Biochemist: The target is the ADP-ribose pyrophosphatase YjhB, a NUDIX family enzyme from Bacillota.

Target sequence: MCYAADYVKKLRAAVGHDPVILNGAKVLVIDGQGRLLLQKRKDGCWDLPGGLMELGESLEDTARRELKEEANIEIGELKLLGVYSGPEYFVTLPNWDQYYAVTAAYVTNDFSGRLQPDGVEGVELRFFDRDAMPDKINPKMMAIIGDFIKL

Starting minibinder: SEENEKKGLAWIRQFQQQIIDIIKYKDPSSPKSKNEIDYALNQIEFTIKMVEDGDDVDPLYDRNLL

Here is the predicted structure of the unmutated complex.
């Protein structure tokens, strides 16, 4: 069920611009060399693959769906790295909509399939050495990536 | 379209205000602030390109949700 945009629209119709909580999942996919998968967005910035939870999903369901959609890979076992929330994840959008993002970050080395970007949200997928991370990473992902690197 | 241009302008103004706020009320020389300013500048440039190319700017919602 892919109604995330519909859910947000329905929510805004009910509450206007008031702050809401939006939940999502990000996945740190690790290859056999310990490298981290990142997704290059059309804006040239690297991000962790993932996205918003849809109605009826677990956060693990979200993780699996998003990786299939964005990277064309199937995910097996997931391990929770952490949950990222709090005032630093507060956002005001240009239309004045306000929300607090709550993100579950999962780690996995159990994946299969051929990496393929969806060509819409992401234009490139690449595994990076922990010592050679790209310059332009979504700032909101830096706490997650930092926690992963400390492992 | 005219609707897409209006959405693009709203995004640009938002990112410009973020930069202004960092300069006025935060420490713009800190690594965190520099990263945030660089990101906002990149988003402005990208939004301008999307509007000029006639691309839909609606996916910008996702750029700020997680």
């Amino acid at each position: 069920m892919c109604y995330a945009a519909d859910y947000v629209k329905k929510l805004r119709a009910a509450v206007g611009h008031d702050p809401v909580i939006l939940n999502g999942a990000k996945v740190l996919v690790i290859d056999g060399q310990g490298r981290l998968l990142l997704q290059k967005r059309k804006d040239g910035c690297w991000d962790l693959p993932g996205g918003l939870m849809e109605l009826g999903e677990s956060l693990e369901d979200t993780a699996r769906r998003e990786l299939k959609e964005e990277a064309n890979i199937e995910i097996g076992e997931l391990k929770l790295l952490g949950v990222y929330s709090g005032p630093e994840y507060f956002v005001t959008l240009p239309n004045w909509d306000q929300y607090y993002a709550v993100t579950a970050a999962y780690v996995t080395n159990d994946f299969s399939g051929r990496l393929q970007p969806d060509g819409v949200e992401g234009v490139e997928l690449r595994f990076f050495d922990r010592d050679a991370m790209p310059d332009k990473i979504n700032p909101k992902m830096m706490a997650i990536i930092g926690d992963f690197i400390k492992l | 379209s005219e609707e897409n241009e209006k959405k693009g302008l709203a995004w640009i103004r938002q990112f410009q205000q973020q930069i202004i706020d960092i300069i006025k009320y935060k420490d713009p020389s800190s690594p965190k602030s520099k990263n945030e300013i660089d990101y906002a500048l990149n988003q402005i440039e990208f939004t301008i390109k999307m509007v000029e190319d006639g691309d839909d700017v609606d996916p910008l919602y996702d750029r700020n949700l997680l």

Structural biologist: Every structure and outcome here is computed, and no binding has been measured.

Biochemist: Does Phe46→Leu in the binder tend to improve or spoil binding?

Structural biologist: It is predicted to spoil it. Phe46, in the second helix, rests against the target's Lys42 and Asp43. With leucine the binder cannot be placed reliably, so I can only infer that a branched side chain substitutes poorly for the flat ring.

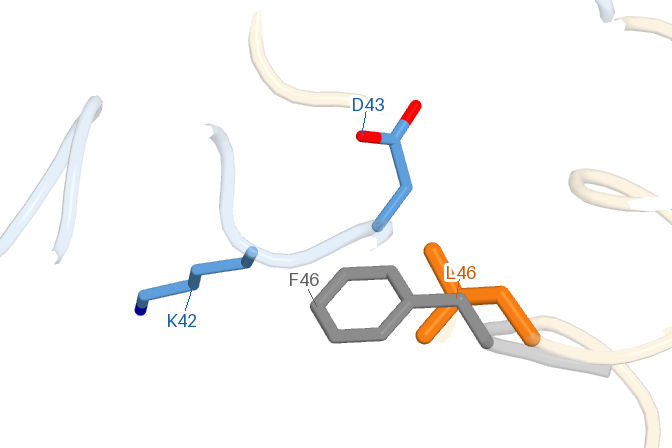
Phe46→Leu beside Lys42 and Asp43, with the old side chain gray, the new one orange and target residues blue. Only one of the repeated predictions is pictured each time, with dashes for its possible hydrogen bonds; the discussion ignores those that don't recur across predictions.

Biochemist: True or false: Tyr39→Lys would cost the binder some binding.

Structural biologist: True, as predicted. Tyr39, on the same helix, hydrogen-bonds to the target's Arg41 and lies against Cys45, Asn138 and Pro139. The lysine version has no dependable binding mode, perhaps because it lacks the ring and its polar tip.

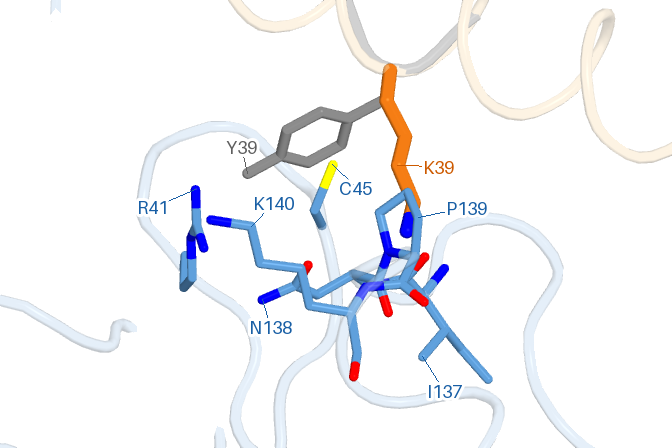
Tyr39→Lys, laid onto the earlier design's pose, near target Arg41, Cys45, Asn138 and Pro139.

Biochemist: Is Leu65→Gln deleterious?

Structural biologist: No, it is predicted to be neutral, so the parent sequence stays. Leu65, in the binder's tail, touches the target's Leu52 and Tyr99, and its backbone hydrogen-bonds to Tyr99. Glutamine keeps only the Leu52 contact, and the binder's Gln14 slips off target Pro94. Why those losses cost so little is unclear.

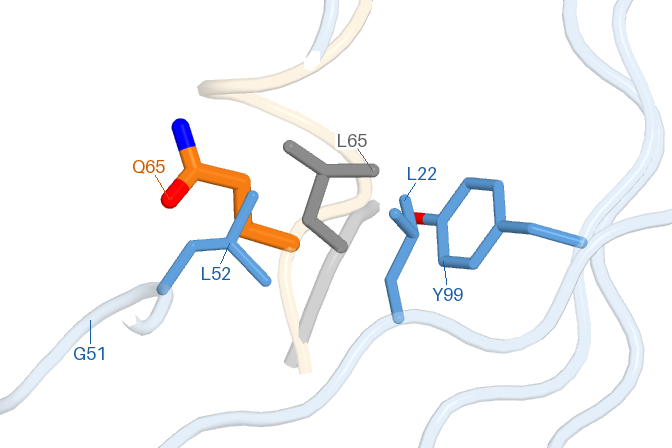
Leu65→Gln with target Leu52 and Tyr99.

Biochemist: What would you expect from Tyr39→Arg?

Structural biologist: Weaker binding, likely. Once more the complex is too uncertain to read. Arginine has a flat end, but it probably cannot reproduce tyrosine's fit against the target's Pro139, and it would bring positive charge toward Arg41.

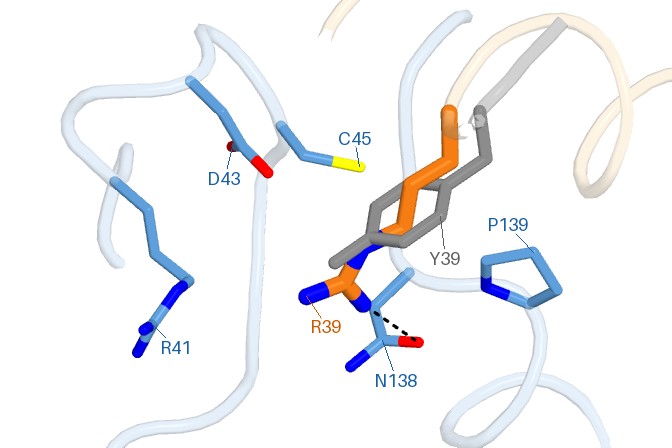
Tyr39→Arg near target Arg41, Cys45, Asn138 and Pro139.

Biochemist: How does Trp11→Phe affect the favourability of binding?

Structural biologist: It is essentially unaffected in the prediction, and the mutation is not kept. Either ring, projecting from the first helix, covers the target's Pro94, so the smaller one seems sufficient. Other contacts shuffle, with the binder's Gln14 shifting its packing from Pro94 to Thr92.

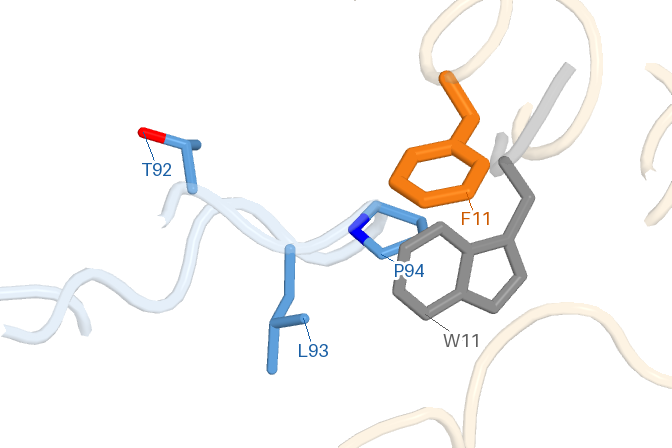
Trp11→Phe beside target Thr92, Leu93 and Pro94.

Biochemist: What happens to affinity with Asn64→Ser?

Structural biologist: Predicted affinity holds steady, and the parent sequence stands. Asn64, in the third helix, touches the target's Val91 and Leu93, while its backbone hydrogen-bonds to Tyr99 and Lys140. Serine retains just the Tyr99 bond, suggesting that the asparagine side chain contributes little.

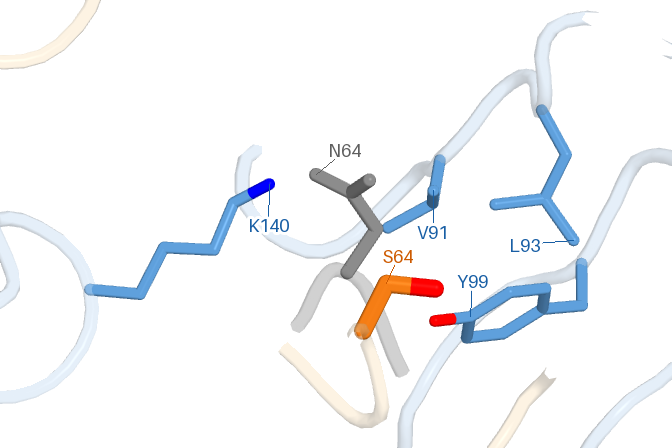
Asn64→Ser with target Val91, Leu93, Tyr99 and Lys140.

Biochemist: Does Phe46→His tend to help or harm binding?

Structural biologist: It seems to do neither in the prediction, so Phe46 stays. Histidine lies against the target's Lys42 and Asp43 just as phenylalanine does. Given the leucine result, a flat ring appears to matter more here than hydrophobicity.

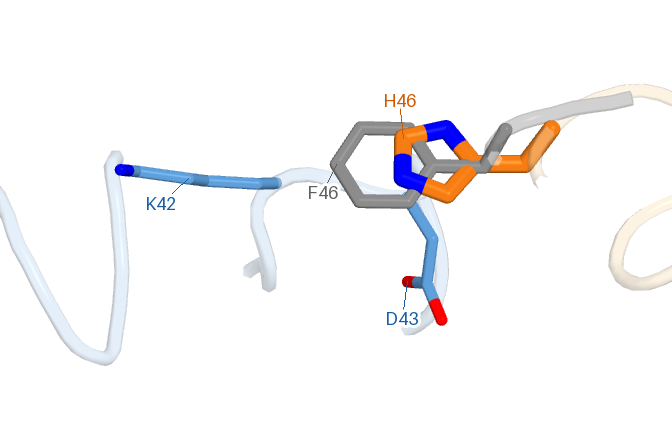
Phe46→His against target Lys42 and Asp43.

Biochemist: True or false: Tyr39→Leu would lose some binding.

Structural biologist: True, a loss is predicted. No trustworthy arrangement emerges for this candidate. Leucine is uncharged, so charge alone cannot explain this position's sensitivity. It lacks both tyrosine's broad face and a hydroxyl for the target's Arg41.

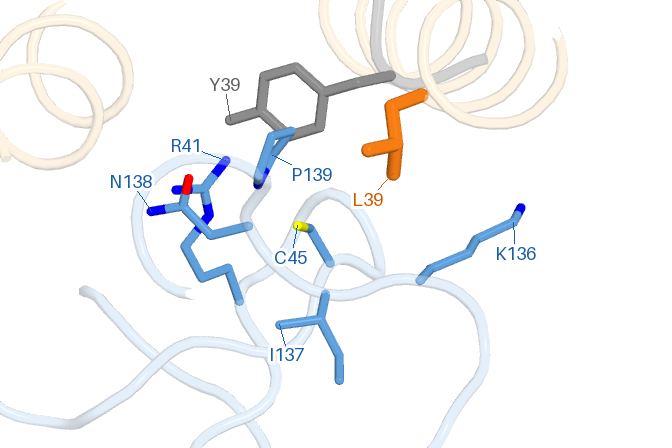
Tyr39→Leu near target Arg41, Cys45, Asn138 and Pro139.

Biochemist: Is Leu66→Gln detrimental?

Structural biologist: No, it is modelled as neutral, and is not carried forward. The binder's terminal leucine sits against the target's Gly24, Gly51 and Thr103. Glutamine instead touches Ala101, Thr103 and Met141 and hydrogen-bonds to Thr103, plausibly trading one set of contacts for a comparable one.

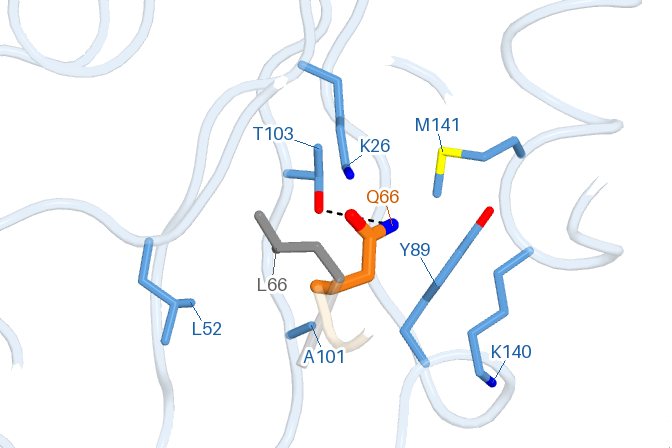
Leu66→Gln with target Ala101, Thr103 and Met141.

Biochemist: What would you expect if Asn35→His were applied?

Structural biologist: Expect much stronger binding, according to the prediction. Asn35, in the second helix, only grazes the target's Ile137 and Pro139. Histidine nestles against both, reaches Met142 and hydrogen-bonds to the Ile137 backbone. A ring with polar nitrogens seems well suited to a nonpolar patch with exposed backbone. The binder's Asp62 also no longer sits close to the like-charged target Glu121, which may help. This candidate becomes the parent sequence.

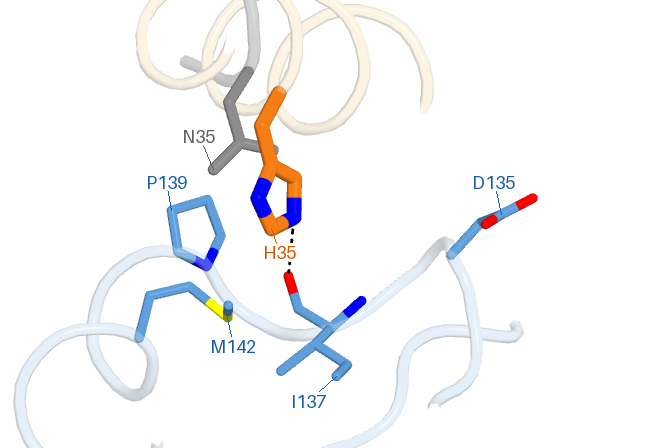
Asn35→His with target Ile137, Pro139 and Met142.

Biochemist: How is the favourability of binding affected by Gln14→Phe?

Structural biologist: It is computed to go up. In the parent sequence, Gln14 on the first helix hydrogen-bonds to the backbone of target Thr92 and touches Leu93 and Pro94. Phenylalanine gives up that bond but spreads across Val91, Leu93 and Pro94. Covering this hydrophobic stretch is apparently worth more. The parent sequence now carries Asn35→His + Gln14→Phe.

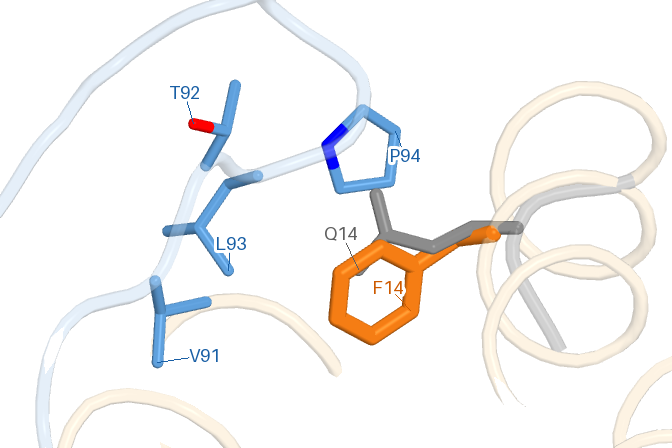
Gln14→Phe with target Val91, Thr92, Leu93 and Pro94.

Biochemist: What happens to affinity when Phe14→Glu is introduced?

Structural biologist: Predicted affinity falls, so Phe14 stays. Glutamate touches only the target's Pro94, letting go of Val91 and Leu93, and a charged group is presumably a poor cover for that surface. The binder's Tyr61 also loses its hydrogen bond to target Asp97.

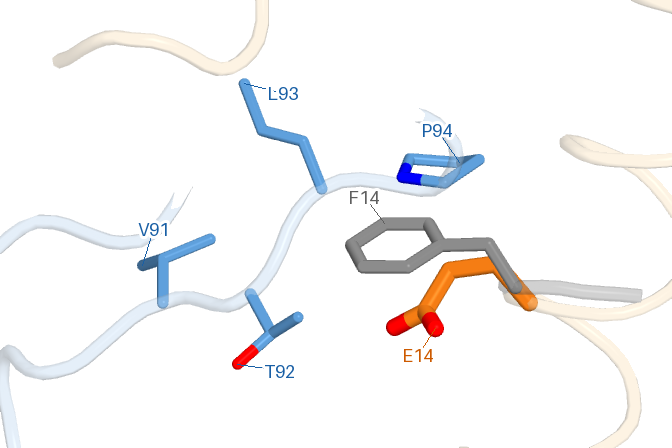
Phe14→Glu with target Val91, Leu93 and Pro94.

Biochemist: On the current parent sequence, does Tyr39→Leu improve or spoil binding?

Structural biologist: It is predicted to spoil it badly. Leucine touches the target's Lys136 and Pro139, but tyrosine's hydrogen bond to Arg41 is gone, along with its packing on Arg41, Cys45 and Asn138. The binder's His35 also shifts off Pro139 toward Asp135 and Lys136, so tyrosine may help hold its neighbour in place.

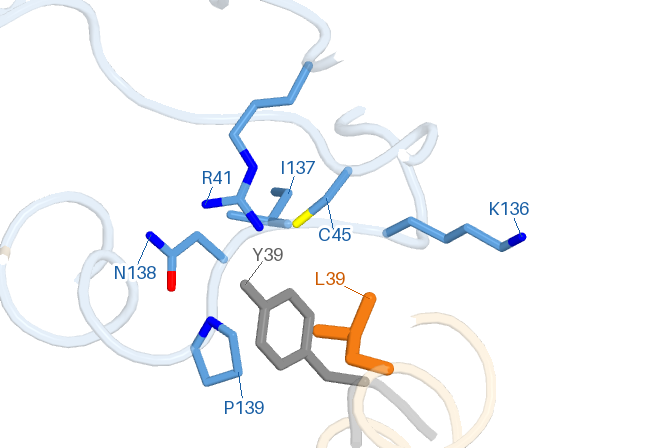
Tyr39→Leu with target Arg41, Cys45, Lys136, Asn138 and Pro139.

Biochemist: True or false: Gln43→Arg would cost some binding.

Structural biologist: True, and the predicted loss is large. The binder's Gln43, in the second helix, hydrogen-bonds to the target's Asp43. Arginine forms a salt bridge there, but also comes close to the target's positive Arg41. Meanwhile the binder's Tyr39 stops packing on Arg41, and His35 leaves Met142. Repulsion and those shifts probably outweigh the salt bridge.

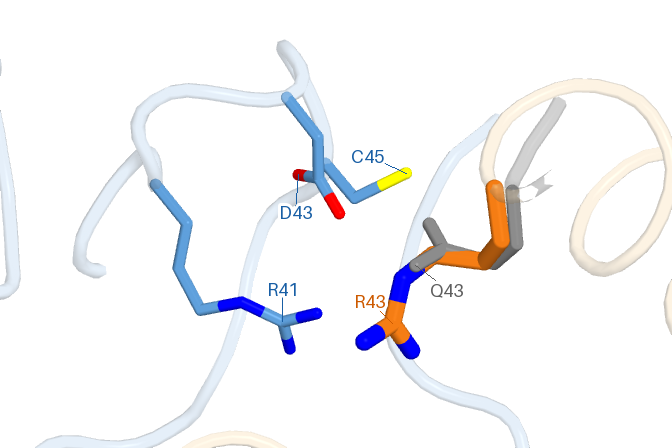
Gln43→Arg with target Arg41, Asp43 and Cys45.

Biochemist: Is Tyr39→Gln deleterious?

Structural biologist: Yes, severely so in the prediction. Glutamine still touches the target's Cys45 and Pro139 but loses Arg41 and Asn138, and the binder's Gln43 no longer bonds to target Asp43. Polarity alone seems insufficient without tyrosine's reach and rigid ring.

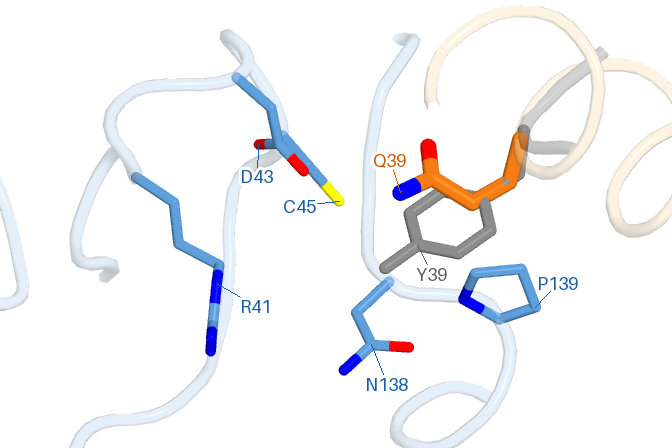
Tyr39→Gln with target Arg41, Asp43, Cys45, Asn138 and Pro139.

Biochemist: What would you expect from Leu65→Trp?

Structural biologist: Weaker binding, likely. Leu65 here touches the target's Leu22, Leu52 and Tyr99. Tryptophan keeps Leu52 and the backbone bond to Tyr99, but moves onto Gly24, Lys26 and Gly51, where the binder's Leu66 sits in the parent sequence. The binder's Arg63 also loses its salt bridge to target Asp43. Since glutamine is tolerated in the starting design, bulk is the likelier problem.

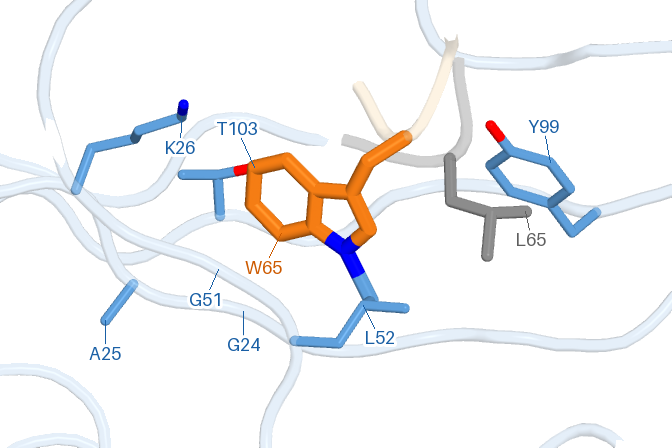
Leu65→Trp with target Gly24, Lys26, Gly51, Leu52 and Tyr99.

Biochemist: Which design comes out best overall?

Structural biologist: The one carrying Asn35→His + Gln14→Phe. It is predicted to bind far better than the starting design, and its interface is modelled with confidence.

Final sequence: SEENEKKGLAWIRFFQQQIIDIIKYKDPSSPKSKHEIDYALNQIEFTIKMVEDGDDVDPLYDRNLL

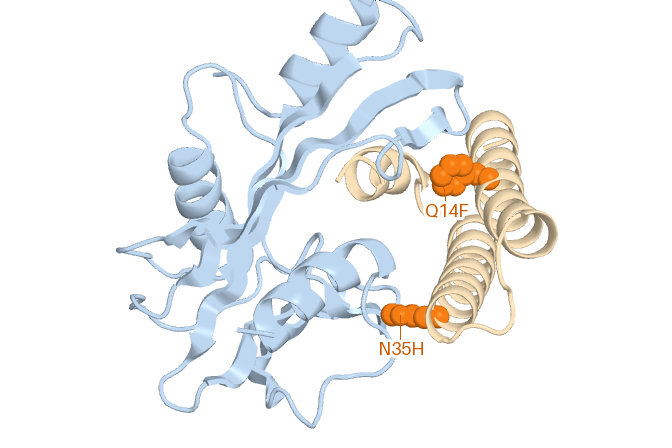
The final complex, with the target pale blue, the binder pale orange and the side chains that differ from the start as orange spheres.

Biochemist: So what does this target want from a binder?

Structural biologist: The predictions favor rings at several sites. On the second helix, they favor histidine at binder position 35, against the target's Ile137, Pro139 and Met142, and tyrosine at 39, spanning Arg41 to Pro139. Position 43 does better with neutral glutamine facing the target's Asp43, and 46 with a flat ring, phenylalanine or histidine. On the first helix, they favor an aromatic residue at 11 and phenylalanine at 14, covering the target's Val91, Leu93 and Pro94.

At the binder's far end, Tyr61 bonds to the target's Asp97, and the backbone of 64 and 65 bonds to Tyr99. The side chains there are more forgiving: serine at 64 and glutamine at 65 or 66 are each tolerated in the starting design.

The predictions argue against replacing Tyr39, and against glutamate at 14, arginine at 43, leucine at 46 and anything as bulky as tryptophan at 65.